# Designing a nanobody against a Succinimonas DUF6273 protein

The surface this nanobody covers is made mostly of loops, with a few strand residues among them. It mixes aromatic rings, aliphatic side chains and scattered charges. It belongs to a DUF6273 domain-containing protein from Succinimonas, and the sequence shown may be just one domain of that protein.

Target: MALSSTDIGSRTEFGSYFLSENATTKDPLTWIVLDRDAESVLLLTEFGIDCRCYHPGCGDITWENSEYRSWLNGEFYSTAFSADEKELILETVNRNPDNELYHTRGGNDTRDRVFALSLDEVKHYLPDTRSRQTTPTPFTLAKNLWTHKDKTCYWWLRSPGIMQYNAATIYYSGLVSDIGCFTGDEKVAARPAIRVRI

Starting nanobody: EVQLVESGGGLVQAGGSLGLSCSASGLTFSIIDQGWYRQAPGKQREFVARIYEGDRTFYADTVKGRFTISRDNAKNTVYLQMNSLKPEDTAVYYCSSIDDLNRLYWGQGTLVTVSS

Predicted structure:
Amino acid sequence: MALSSTDIGSRTEFGSYFLSENATTKDPLTWIVLDRDAESVLLLTEFGIDCRCYHPGCGDITWENSEYRSWLNGEFYSTAFSADEKELILETVNRNPDNELYHTRGGNDTRDRVFALSLDEVKHYLPDTRSRQTTPTPFTLAKNLWTHKDKTCYWWLRSPGIMQYNAATIYYSGLVSDIGCFTGDEKVAARPAIRVRI
Amino acid sequence: EVQLVESGGGLVQAGGSLGLSCSASGLTFSIIDQGWYRQAPGKQREFVARIYEGDRTFYADTVKGRFTISRDNAKNTVYLQMNSLKPEDTAVYYCSSIDDLNRLYWGQGTLVTVSS
């Protein structure tokens, strides 16, 4: 892979996942390059690639303790990446600041191989409302994800929302939602991010 | 100016039912999410129910199966039907609305008292 020559905003392939509605095999995952430096690139999936809650139930939660974080760094990580690809994925130190508007707790800093973007990161890397819009893969759509007019979908951020049992989201329209959705909402897309060595 | 006004609160016996409504006025933008929260004396405001685009609904575990959120978009009104009420449901109930610019509005609240 020629990740070292990719431009910010371009698309690239890395890893594989179930993408079609009747998927029995995995296909290459497509990512948008959000950032790069001399040693790595930051990638965000082009589409919503799965559908799941941030954390089940109604309890207070942070990214650190969320089942979404555990799934991204466990089942998803194991499914999506080969051994050789895993060696290229860096462990990112993620800061988790409190929600600036509602003062809900972001929790401890975390070390993640796969993560969701924060409120600050999505505003920084995807400043245009349209750039934040995404669509689900056919695989994701088949999981009864909510979509607006069968096109765009919500996706999770790792930041807390209005209450400690909400997580921030991007709305189907691309609007950044500091209010977020109830963490038990099962109709919101997963849109993973990774940092890959170049 | 957007204003949300709750009504329907009152005193009810345990096991009884009560319907709340919340009407919105002064809207200049579309409302995309609406919900109900409650606050008992000395406690933090807590989530009760929300209704999203496509009329998807979510409930707190403590009210699931007993409360039903619905809305009438033509009237800009959101409802909360509360059945099988318990003394722990006693609180001031607030409606909330979020417009398509992600602005949050709150009503002034309506008191629900459930006597044992």

All structures and binding effects here are computed, not measured, and may be mistaken. Residues are numbered sequentially along each chain, without an antibody numbering scheme.

In the starting model, the binder's CDR2 loop lies against the target's W146, F182 and D185, while CDR3 covers the target's I162 and the stretch from L175 to I179. Framework residues reach the target's M163 and Y165. Each mutant carries one edit and is compared with the parent, meaning the best design up to that point.

## Along the CDR2 and CDR3 loops

Mutant 1. What does E to W at position 53, in CDR2, do to predicted binding?

Result: It stays about the same, and the parent is kept. The binder's E53 rests against the target's W146 and Y172. Tryptophan keeps both neighbours and also reaches the target's H148, with which it forms a hydrogen bond. The site evidently has room for a large ring, but added contact does not automatically bring a gain.

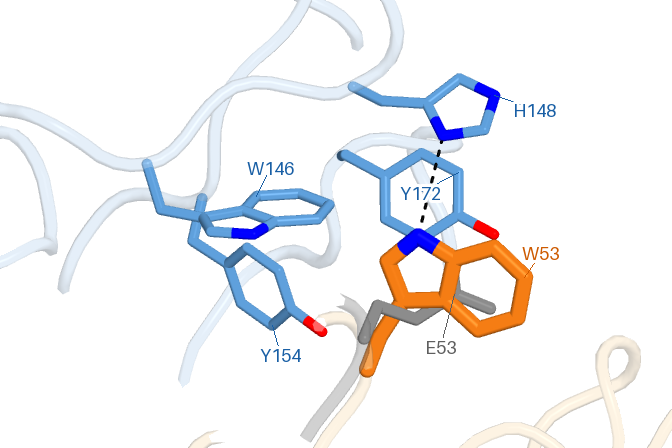
E to W at binder position 53 among the target's W146, H148, Y154 and Y172, with the old side chain gray, the new one orange and target residues blue. These views use one predicted model apiece and draw its polar contacts as dashes; the discussion ignores those that don't recur across predictions.

Mutant 2. How does Y to K at position 59, at the end of CDR2, compare with the parent?

Result: The two are level by the score, so Y59 stays. Tyrosine and lysine alike only graze the target's C58. Trading a ring for a positive charge probably matters little because the position is so peripheral.

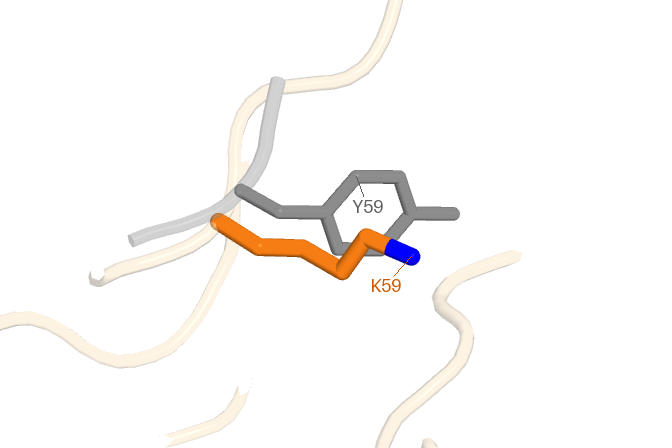
Y to K at binder position 59, with no target residue near enough to be drawn.

Mutant 3. What follows from L to S at position 104, in CDR3?

Result: Predicted binding is weaker, and the edit is dropped. The binder's L104 lies against the target's I162 and I179, a hydrophobic pair well suited to leucine. The serine mutant cannot be placed reliably on the target, so its contacts are unknown. A reasonable inference is that a small polar side chain leaves this patch uncovered.

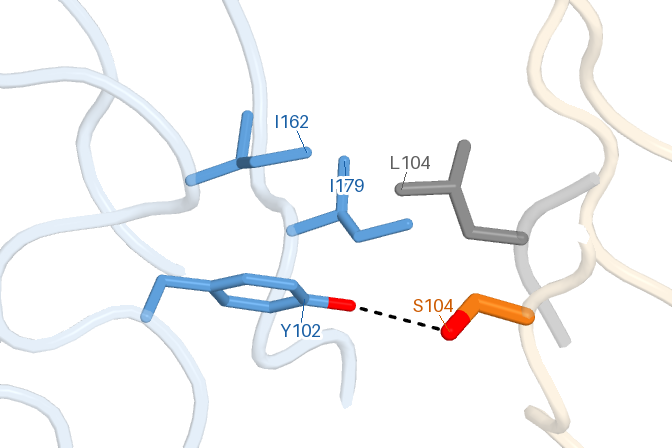
L to S at binder position 104, beside the target's Y102, I162 and I179.

Mutant 4. How does the design fare with G to D at position 54, in CDR2?

Result: It underperforms in silico, so glycine remains. The binder's G54 only brushes the target's W146, and the mutant gives no dependable model of the complex. The contacts do not explain the loss. The loop may need glycine's backbone freedom, or there may be no room for a charged side chain.

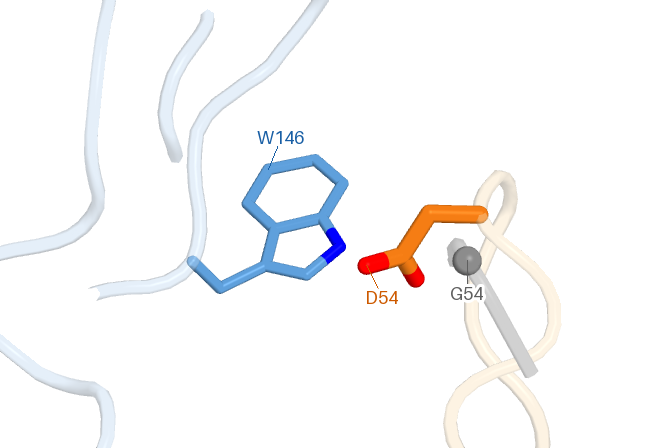
G to D at binder position 54, near the target's W146.

Mutant 5. What is the effect of D to G at position 100, in CDR3?

Result: Predicted binding is essentially unchanged, and the parent stands. With either residue, the binder makes only glancing contact with the target's L175. The aspartate seems to contribute little to the interface.

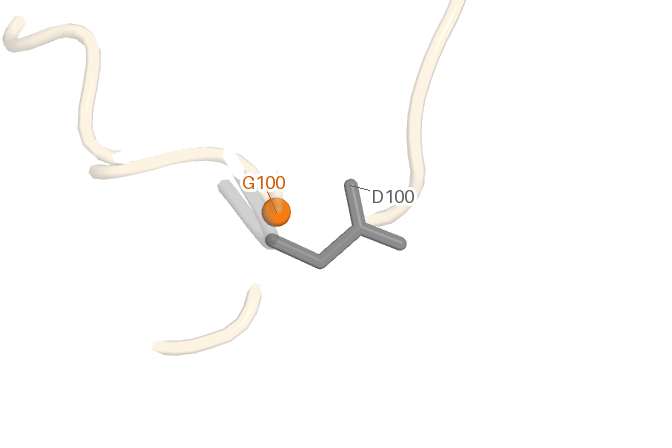
D to G at binder position 100, where no target residue lies close enough to be shown.

## CDR2 beside the target's D185

Mutant 6. How does F to Y at position 58, in CDR2, turn out?

Result: The mutant is inferior by the score and is set aside. The binder's F58 sits against the target's F182 and D185. Tyrosine adds only a hydroxyl, yet the binder's placement becomes uncertain. The ring may already be a tight fit, with no space for anything longer.

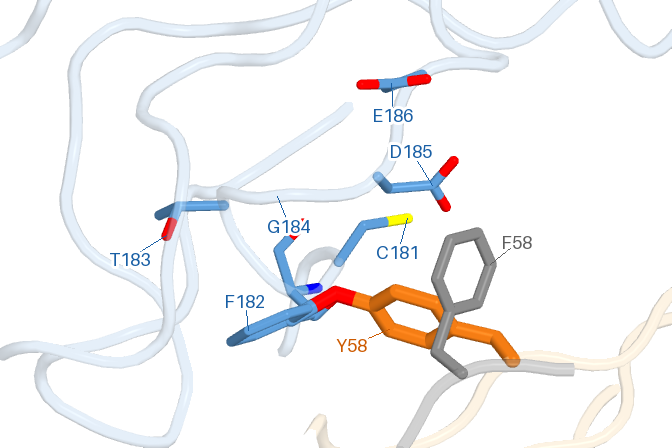
F to Y at binder position 58, alongside the target's loop from C181 to E186.

Mutant 7. What happens with R to H at position 56, also in CDR2?

Result: Predicted binding is weaker, so R56 is retained. This binder arginine lies along the target's W146 and K187 and forms a salt bridge with the target's D185. No trustworthy binding geometry emerges for histidine. Being shorter and mostly uncharged, it probably cannot supply the same reach or charge pairing.

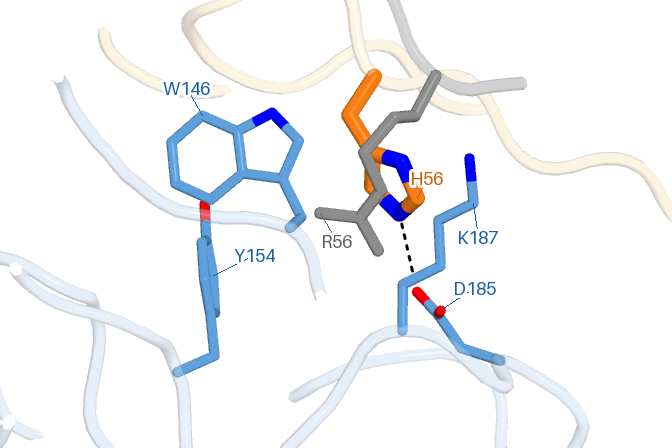
R to H at binder position 56, among the target's W146, Y154, D185 and K187.

## Around the target's Y171 and Y172

Mutant 8. Where does I to L at position 98, in CDR3, leave the design?

Result: It performs about as well as the parent in silico, and I98 is kept. The binder's isoleucine contacts the target's I179. Leucine does too, and also meets the target's Y171. Either hydrophobic shape appears to serve here.

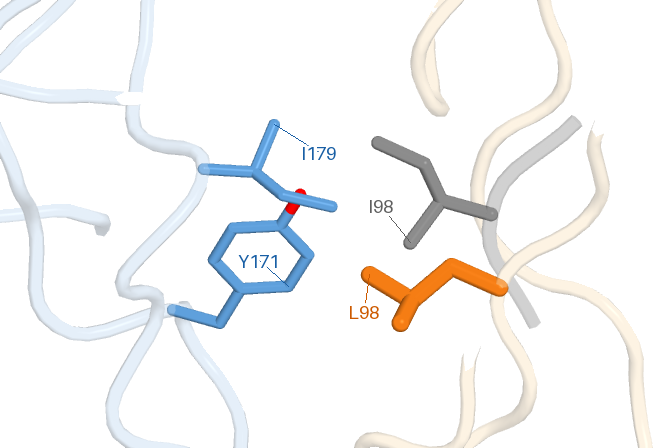
I to L at binder position 98, next to the target's Y171 and I179.

Mutant 9. What comes of E to D at position 53, in CDR2?

Result: Predicted binding is stronger, and this mutant becomes the parent. Glutamate simply leans on the target's W146 and Y172. Aspartate stays against W146 and forms a hydrogen bond to Y172, while the binder's backbone at this position bonds to W146. The charge is the same, so the shorter side chain plausibly helps by placing its polar groups better. Since tryptophan's bond to the target's H148 brings no gain, the partner and geometry may matter more than merely having a bond.

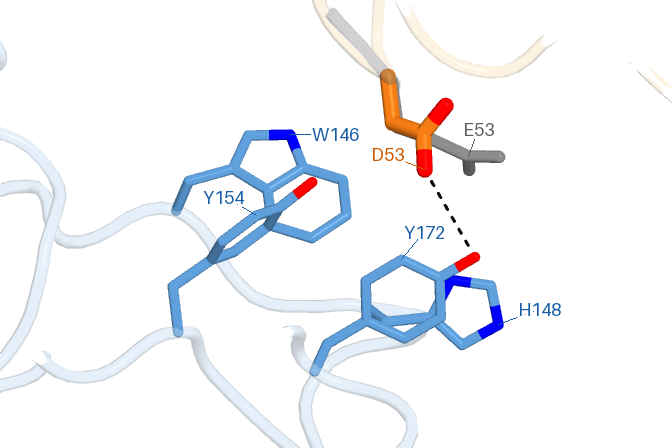
E to D at binder position 53, with the target's W146, H148, Y154 and Y172.

Mutant 10. How does N to D at position 102, in CDR3, measure up?

Result: It outperforms the parent in silico and is carried forward along with D53. The binder's asparagine hydrogen-bonds to the target's S177 and the backbone of V176. Aspartate keeps the S177 bond and bonds to the target's Y171 and the backbone of D178 and I179, fitting snugly against Y171, S177 and I179.

Hydroxyls and backbone NH groups are good partners for a carboxylate. This network appears to outweigh both the like charge of the target's nearby D178 and the loss of a hydrogen bond from the binder's D33 to the target's Y171.

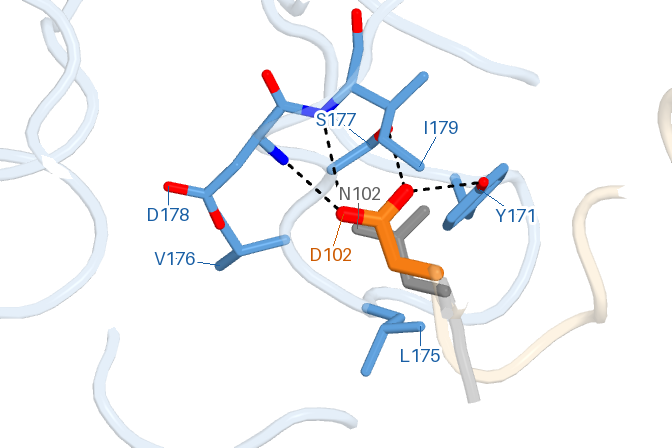
N to D at binder position 102, by the target's Y171 and residues L175 to I179.

Mutant 11. What does D to E at the same position, 102, do?

Result: The mutant is inferior by the score, so D102 stays. Glutamate still bonds to the target's S177 and to nearby backbone, now at S177 and D178. However, it loses the target's Y171 and I179 while remaining near the negative D178. Gains elsewhere, including the binder's Y37 against the target's M163 and the binder's R50 bonding to the target's G180 backbone, do not compensate. The extra methylene probably carries the carboxylate out of its best position.

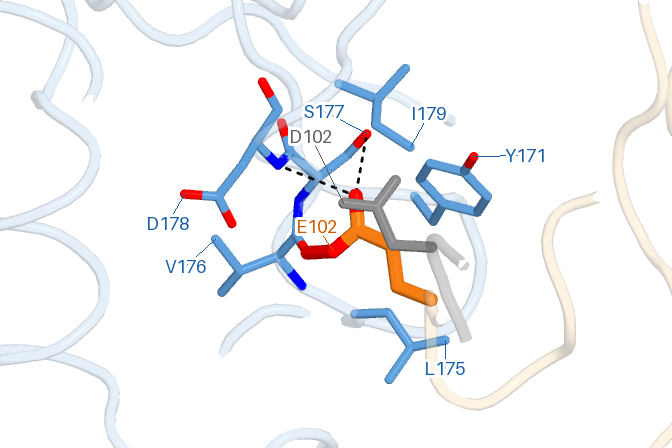
D to E at binder position 102, with the target's Y171, S177, D178 and I179 nearby.

## From the target's F182 loop to its isoleucine patch

Mutant 12. What is the outcome of F to T at position 58, in CDR2?

Result: Predicted binding is much stronger, and T58 joins the parent. Phenylalanine spans the target's F182, G184 and D185, whereas threonine touches only D185. The rest of the interface rearranges. In the binder's framework, R45 meets the target's M163, and the backbones of R45 and F47 bond to the target's Y165. Meanwhile the binder's R50 leaves the target's F182, and the binder's D53 loses its packing on the target's W146 and a bond to Y154.

Taken with the tyrosine mutant, this suggests that a ring at position 58 hinders the binder from settling into a better overall pose.

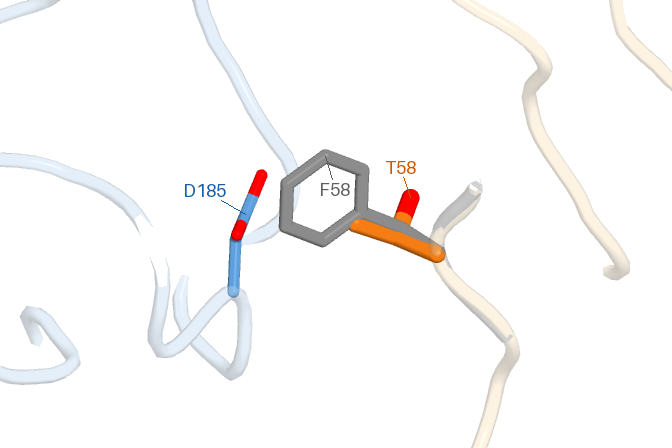
F to T at binder position 58 beside the target's D185, with the old binder laid onto the new pose.

Mutant 13. How does L to I at position 104, in CDR3, affect the design?

Result: The mutant is superior by the score and takes over as the parent. Both side chains cover the target's I162 and I179, and the binder's R45 slips away from the target's M163, so the contacts offer no clear explanation. Isoleucine branches closer to the backbone and may fit the patch better. Together with serine, it points to a preference for a hydrophobic side chain here.

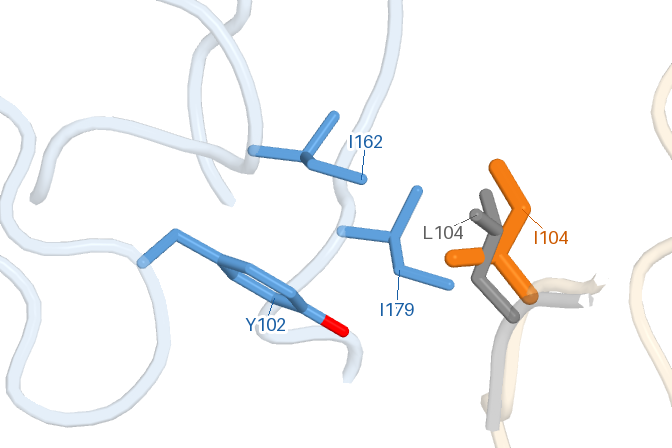
L to I at binder position 104, beside the target's Y102, I162 and I179.

Mutant 14. What does T to F at position 58 do in this parent?

Result: It underperforms by a wide margin in silico, and threonine is kept. In the parent, the binder's T58 both touches and hydrogen-bonds to the target's D185. Phenylalanine gives this up to lie against the target's C58, F182 and G184.

The binder's D53 regains the target's W146, but the binder's Q44 loses its bond to the target's D60, R50 its bond to the target's G180 backbone, and Y52 its contact with the target's C181. The reversal supports the inference that a ring here disturbs the wider interface.

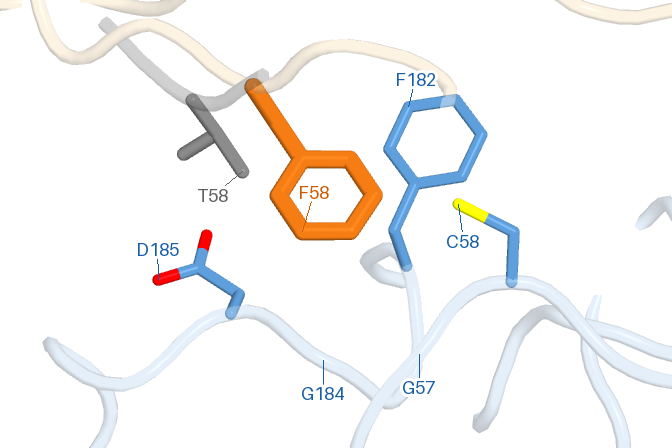
T to F at binder position 58, among the target's G57, C58, F182, G184 and D185.

## CDR2 against the target's Y154

Mutant 15. What happens with Y to S at position 52, in CDR2?

Result: Predicted binding is about the same, and the parent keeps Y52. The binder's tyrosine lies against the target's Y154 and C181 and hydrogen-bonds to D185, while serine hardly reaches Y154. Neighbours may make up the difference. The binder's R56 moves against the target's Y154 and bonds to the K187 backbone, and the backbone of the binder's T57 also bonds to the target's K187. The binder's D53, though, no longer rests on the target's Y172.

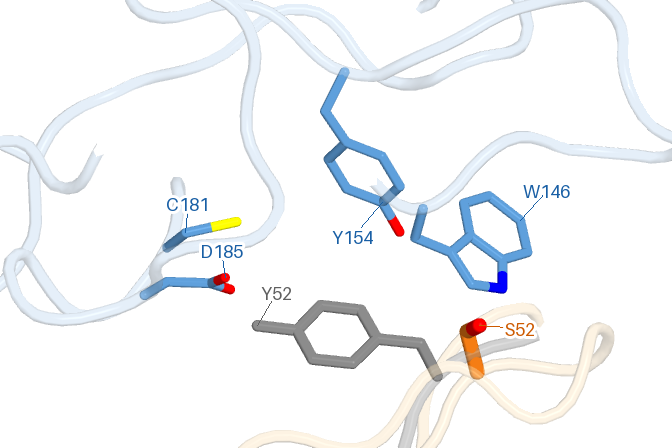
Y to S at binder position 52, with the target's W146, Y154, C181 and D185.

Mutant 16. How does Y to L at position 52 compare with the parent?

Result: It is far inferior by the score and is not kept. Leucine only skims the target's Y154 and D185. The binder's D53 shifts from the target's Y172 to W146, the binder's T58 stops packing on the target's D185, and the binder's Q44 loses its bond to the target's D60. Size alone cannot explain this, since serine is tolerated. Leucine may be too bulky to let its neighbours compensate, while lacking a hydroxyl to suit the polar surroundings.

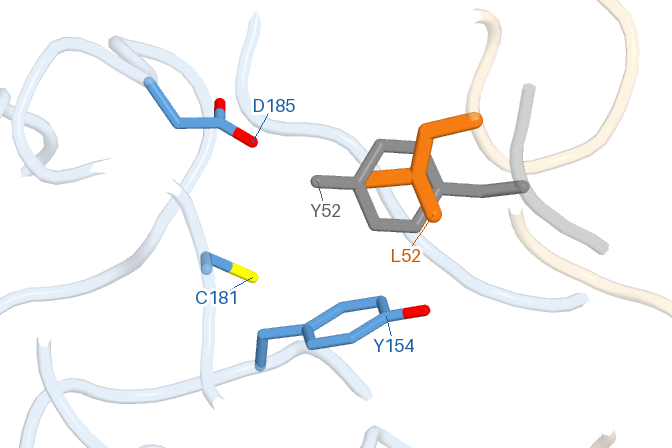
Y to L at binder position 52, near the target's Y154, C181 and D185.

## The whole interface

The best design is mutant 13, which combines E to D at position 53, F to T at position 58, N to D at position 102 and L to I at position 104. Its predicted binding is much stronger than that of the starting nanobody, and its interface is modelled with confidence.

Final nanobody: EVQLVESGGGLVQAGGSLGLSCSASGLTFSIIDQGWYRQAPGKQREFVARIYDGDRTTYADTVKGRFTISRDNAKNTVYLQMNSLKPEDTAVYYCSSIDDLDRIYWGQGTLVTVSS

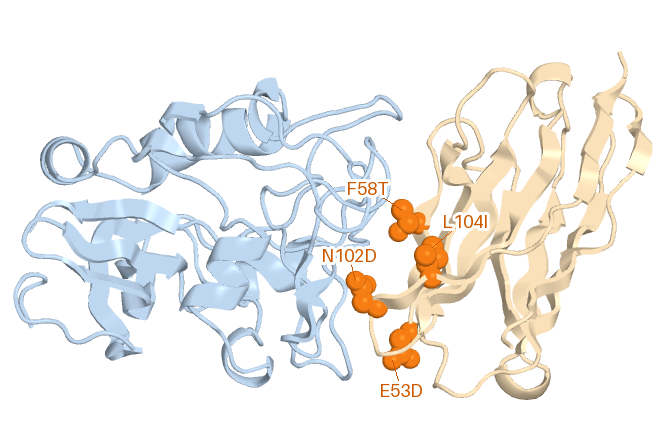
The final complex, with the target pale blue, the binder pale orange and the side chains that differ from the start as orange spheres.

## What this target wants from a binder

In CDR2, the predictions favor polar partners around the target's D185: a long, positive arginine at binder position 56 and a small threonine at 58. Tyrosine or serine serves at 52, and aspartate at 53 suits the target's Y172.

In CDR3, they favor aspartate at 102, where it meets the target's Y171, S177 and adjacent backbone. The target's I162 and I179 call for hydrophobic cover, with isoleucine preferred at binder position 104 and either isoleucine or leucine at 98.

The modelled interface also draws on binder residues that are never varied: I32 on the target's Y171, Q44 on D60, R45 and F47 on Y165, R50 on G180 and W106 on M163. Binder positions 59 and 100 appear tolerant.

The predictions argue against phenylalanine or tyrosine at binder position 58, leucine at 52, aspartate in place of G54, histidine at 56, glutamate at 102 and serine at 104. Overall, they favor side chains whose length and polarity match the site over those that merely touch more of it.